# Variants of a nanobody against an Xre/MbcA/ParS-like antitoxin

The target was an antitoxin Xre/MbcA/ParS-like toxin-binding domain-containing protein, and the binder was a nanobody. All structures and effects came from predicting and comparing interfaces, with nothing measured.

Target sequence: MKSHRDAKDSARDPRKVIAQLGTTGDELARTLGLDKDATRRMESDDIQRRIGSMLEVLSKVEPRFGSMIMAYAWYRFEPLSGFSGETAMELVRCDRVQDVLTYIDAVNAGVHA

Starting nanobody: EVQLLESGGGEVQPGGSLRLSCAASGFTFSDYFMSWYRQAPGKQREWVSTIGVEGVAHYAESVKGRFTISRDNAKNTLYLQMSSLRAEDTAVYYCAKVFSGRGTSISLSPIYWGQGTLVTVKP

Residues are numbered sequentially along each chain, not by an antibody scheme. The starting nanobody sat on a largely helical, hydrophobic surface. Its CDR3 residues Val98, Phe99 and Ile111 gathered around target Phe65, while framework Tyr37 touched that residue and hydrogen-bonded to its backbone. Framework Trp47 covered target Ser67, Ile69 and Met70. Phe33 in CDR1, Thr50 and His58 in CDR2, and Ile106, Leu108 and Ser109 in CDR3 completed the binder's footprint. Each design below was built on, and compared with, the best so far, called the template.

1. I111N replaced the CDR3 isoleucine that rested against target Phe65. Predicted affinity decreased, and no reliable pose emerged. A polar amide was probably a poor substitute for hydrocarbon beside the aromatic ring.

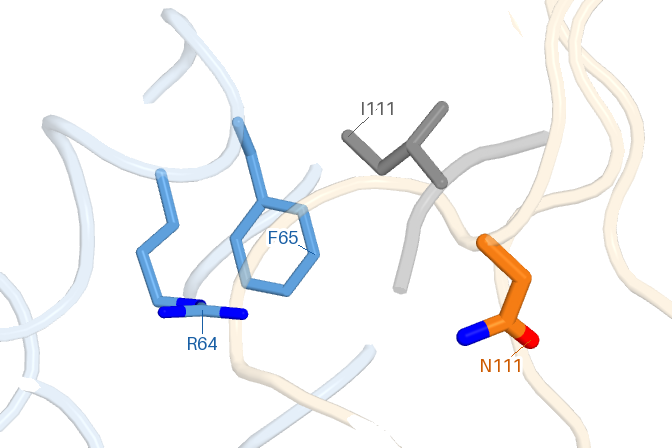
I111N laid onto the template's pose near target Arg64 and Phe65, with the old side chain gray, the new one orange and target residues blue. Dashes in these pictures mark polar contacts in a single prediction; the text goes by what most predictions agree on, which may be fewer bonds.

2. H58F/F99E changed binder His58, which touched target Ile69, and binder Phe99, which lay against target Phe65, Met70, Ala73 and Trp74. Computed binding went down sharply, and the nanobody could not be placed with confidence. Burying a charge among nonpolar residues was the likelier cause, although the two changes were not separated.

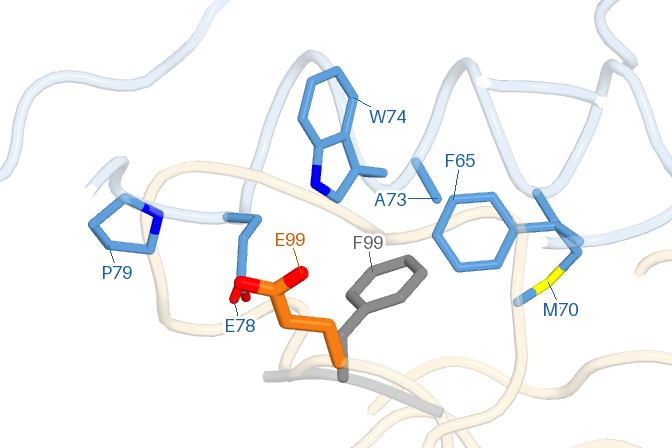
F99E laid onto the template's pose among target Phe65, Met70, Ala73 and Trp74.

3. I106D altered a CDR3 residue whose backbone hydrogen-bonded to target Ser81. Predicted affinity increased, and this design became the template. Asp106 only grazed Ser81, but binder Ser109, initially bonded to target Glu78, gained a backbone hydrogen bond to target Arg64. The benefit may have come from the loop settling differently.

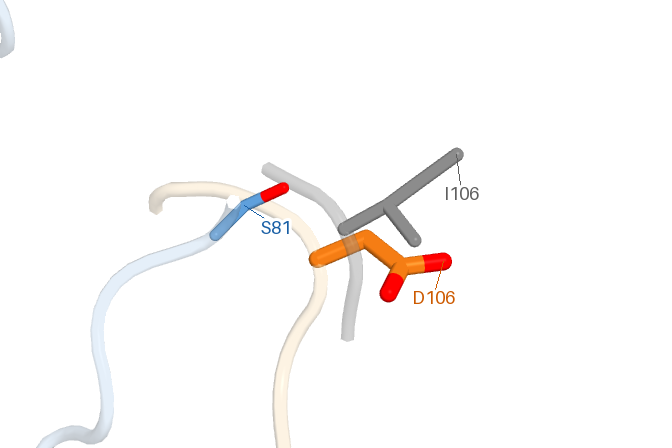
I106D beside target Ser81.

4. S109G removed the side chain of the binder serine now bonded to target Arg64. Computed binding was essentially unchanged, so the template stayed. Glycine kept the backbone bond, while binder Ser107 gained contact with target Glu78 and a hydrogen bond to target Tyr103. The Ser109 hydroxyl appeared dispensable.

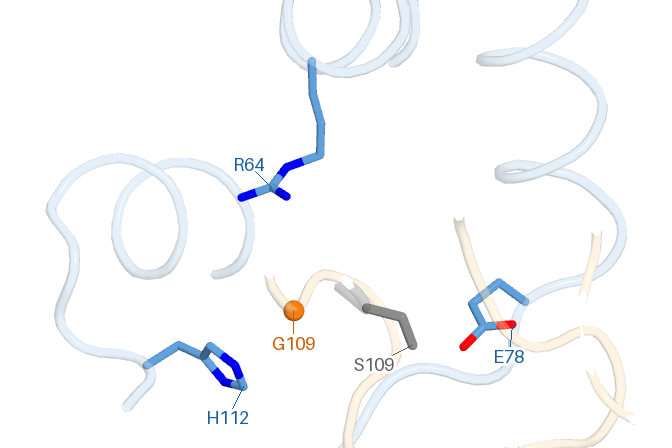
S109G with target Arg64, Glu78 and His112.

5. S105K put a long, positive side chain where a CDR3 serine brushed target Pro79 and Ser81. Predicted affinity held steady, and the change was not kept. Lysine only skimmed Pro79, suggesting a peripheral position with room to spare.

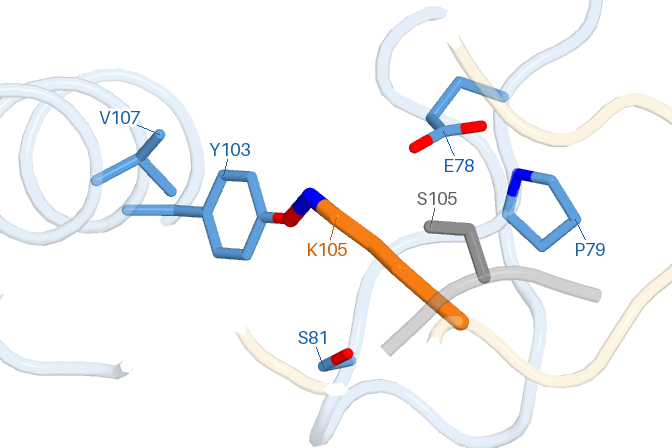
S105K near target Glu78, Pro79 and Ser81.

6. F99W enlarged the binder ring seated against target Phe65, Met70, Ala73 and Trp74. Predicted affinity was far lower, with no dependable pose. Since tryptophan is also aromatic and hydrophobic, its size or shape probably did not suit the site.

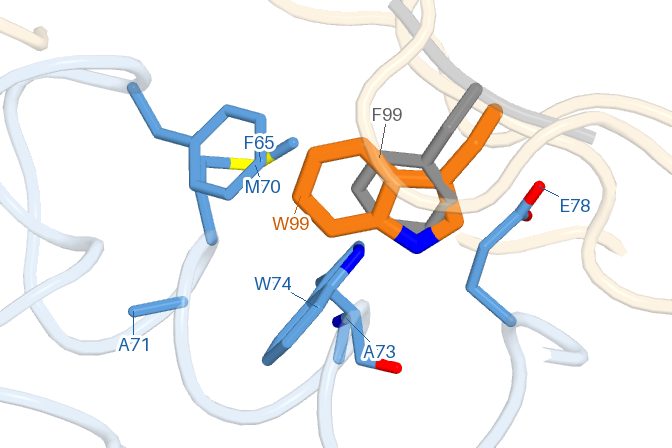
F99W among target Phe65, Met70, Ala73 and Trp74.

7. S35K/V98I changed binder Ser35, in marginal contact with target Met70, and binder Val98, which pressed on target Phe65 and Met70. Computed binding went down steeply, leaving the pose uncertain. A buried lysine charge, crowding by isoleucine, or both could have been responsible.

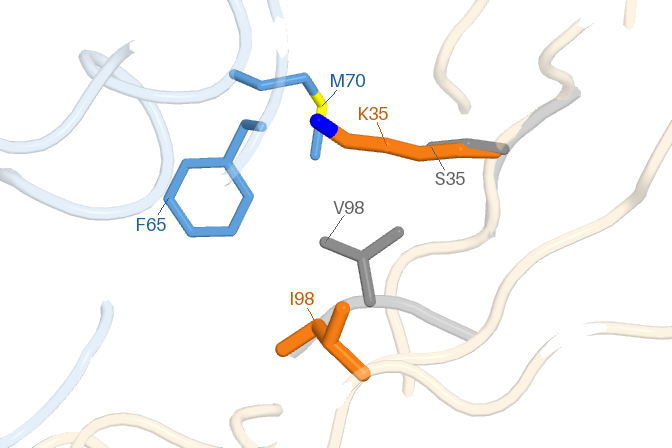
S35K/V98I laid onto the template's pose beside target Phe65 and Met70.

8. S105Q gave a neutral amide to the binder position that lightly touched target Pro79 and Ser81. Predicted affinity stayed about level, and serine was retained. Glutamine found no consistent partner, again suggesting that this position contributed little.

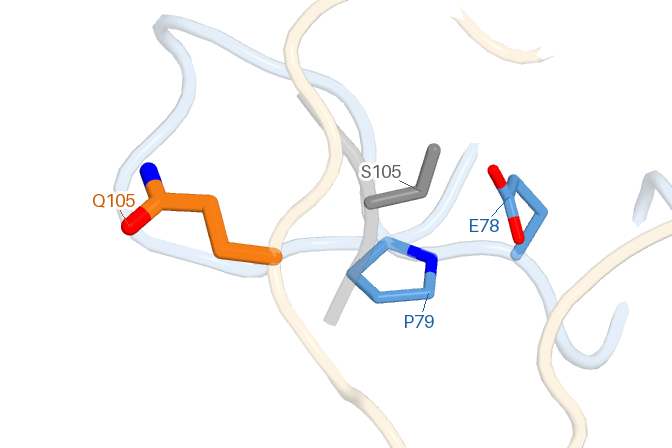
S105Q near target Glu78 and Pro79.

9. D106I/S109D restored isoleucine where binder Asp106 grazed target Ser81, and replaced the serine whose backbone bonded to target Arg64. Predicted affinity was lower. Both contacts persisted, but binder Ile111 lost its packing against target Phe65. That loss may explain the decline, though neither change could be blamed alone.

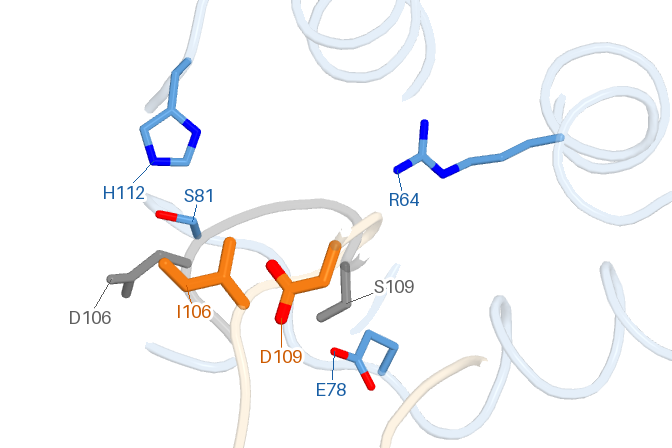
D106I/S109D with target Arg64, Glu78, Ser81 and His112.

10. L108F replaced the CDR3 leucine that lay against target Arg64, Trp74 and Val107. Computed binding hardly moved, and the template kept leucine. Phenylalanine still met Arg64 and Val107 but traded Trp74 for target Tyr103 and His112. This patch seemed to accept either large hydrophobic side chain.

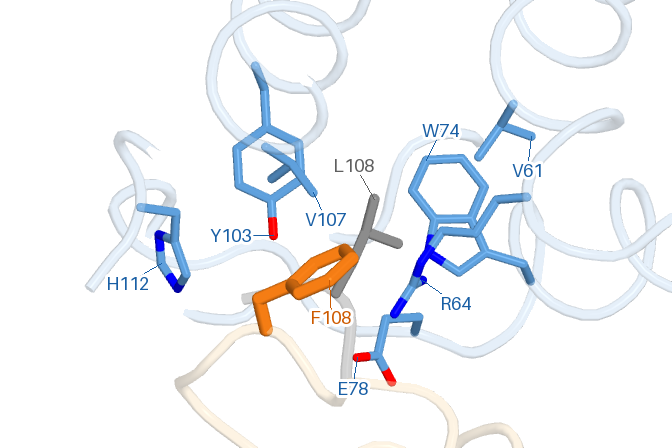
L108F among target Arg64, Trp74, Tyr103, Val107 and His112.

11. F33Y added a hydroxyl to the CDR1 ring that contacted target Ala73 and Phe77. Predicted affinity decreased. Tyrosine touched the same residues, so the contacts did not explain the result. One possibility was that the hydroxyl lost water without gaining a partner.

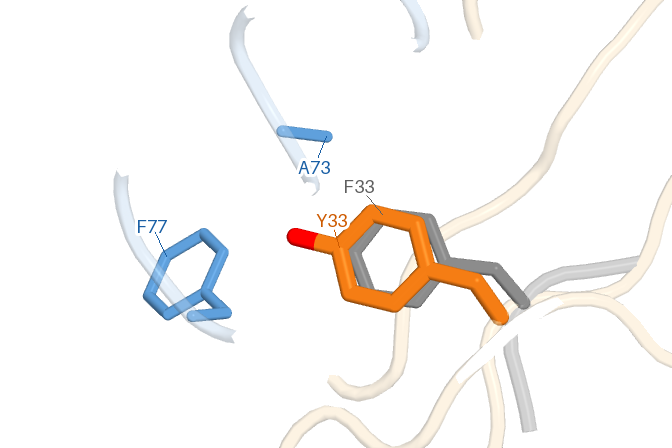
F33Y beside target Ala73 and Phe77.

12. F99L put a smaller, branched side chain in place of the binder ring touching target Phe65, Met70, Ala73 and Trp74. Computed binding went down. Leucine lost Phe65 while keeping the others, which suggested that it was suitably hydrophobic but too short to span the site.

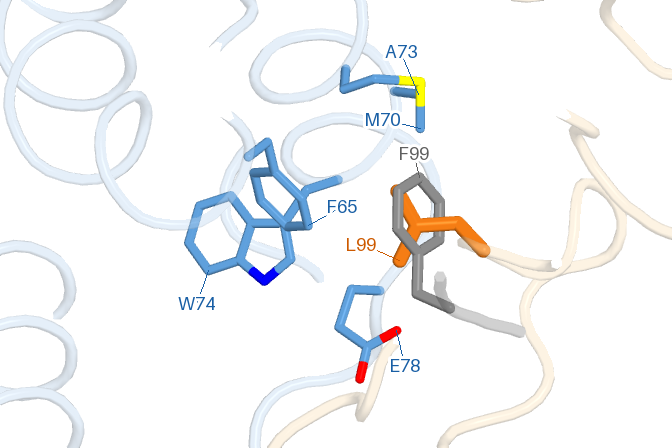
F99L with target Phe65, Met70, Ala73 and Trp74.

13. H58Y/D106I changed binder His58, which leaned on target Ile69, and binder Asp106, which scarcely reached target Ser81. Predicted affinity was higher, making this the new template. Both new residues kept those contacts. Because Ile106 was restored, the design differed from the start only by H58Y, yet it surpassed design 3, which had itself surpassed the start. Tyrosine therefore accounted for the gain over the start, perhaps because its larger ring covered Ile69 better.

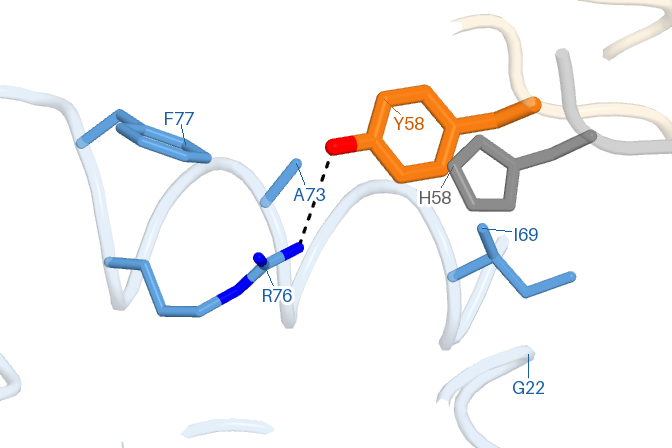
H58Y near target Ile69, Ala73, Arg76 and Phe77.

14. V56E placed an acid in CDR2, where valine had made no consistent target contact. Computed binding went up, and the change was carried into the template. Glu56 only brushed target Phe77, too little to explain the gain. A charged side chain may have suited this probably exposed edge better than a hydrophobic one.

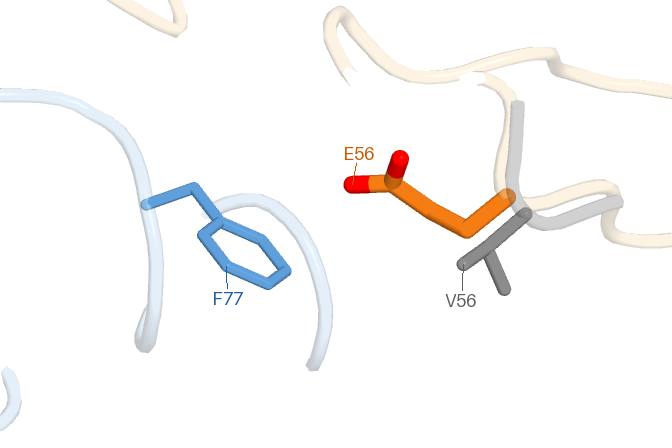
V56E beside target Phe77.

15. F33E/T50I replaced binder Phe33, by now resting on target Phe77 alone, and binder Thr50, which met target Met70. Predicted affinity decreased greatly, and no trustworthy pose was found. Glutamate may have broken the aromatic pairing, or isoleucine may have crowded Met70, but their effects could not be told apart.

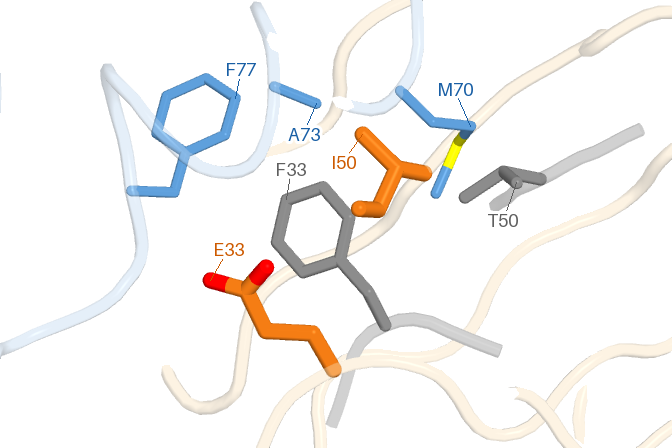
F33E/T50I with target Met70, Ala73 and Phe77.

16. F99L was made again, in a template whose Phe99 touched target Glu78 as well as Phe65, Met70, Ala73 and Trp74. Predicted affinity was far lower, and this time the pose was unresolved. Leucine probably underfilled the site again, and the larger penalty suggested that the cost of a change depended on the surrounding design.

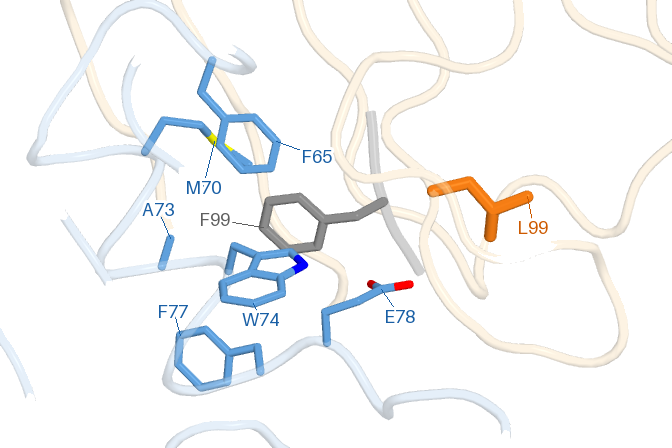
F99L among target Phe65, Met70, Ala73, Trp74, Phe77 and Glu78.

The best overall was design 14, which differed from the start by V56E/H58Y. Its predicted affinity was far higher than the starting nanobody's, and its interface was modelled with moderate confidence.

Final nanobody: EVQLLESGGGEVQPGGSLRLSCAASGFTFSDYFMSWYRQAPGKQREWVSTIGVEGEAYYAESVKGRFTISRDNAKNTLYLQMSSLRAEDTAVYYCAKVFSGRGTSISLSPIYWGQGTLVTVKP

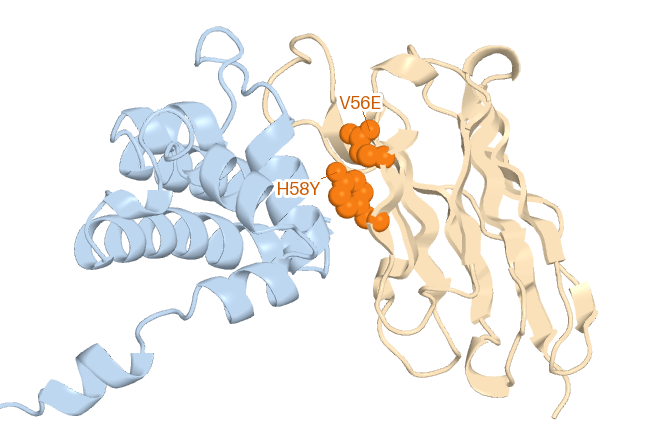
The whole final complex, with the target pale blue, the binder pale orange and the V56E/H58Y side chains as orange spheres.

The predictions favored a binder that closely covered the target's hydrophobic surface from Phe65 to Phe77. At the center, binder position 99 needed phenylalanine, with both tryptophan and leucine faring worse. Around it, the preferred binder residues were a nonpolar Ile111 against target Phe65, an unsubstituted Phe33 ring against target Phe77, and Tyr58 against target Ile69. Binder Tyr37, Trp47, Thr50 and Val98 also carried contacts, but none was varied alone.

The binder's edges were more permissive. Position 108 accepted leucine or phenylalanine, 105 tolerated longer polar side chains, 109 could bond through its backbone even as glycine, and 56 favored glutamate over valine. The predictions argued against resizing Phe99 or adding polarity at 33 and 111. Less certainly, because the evidence came from paired changes, they also argued against charge or extra bulk beside target Met70.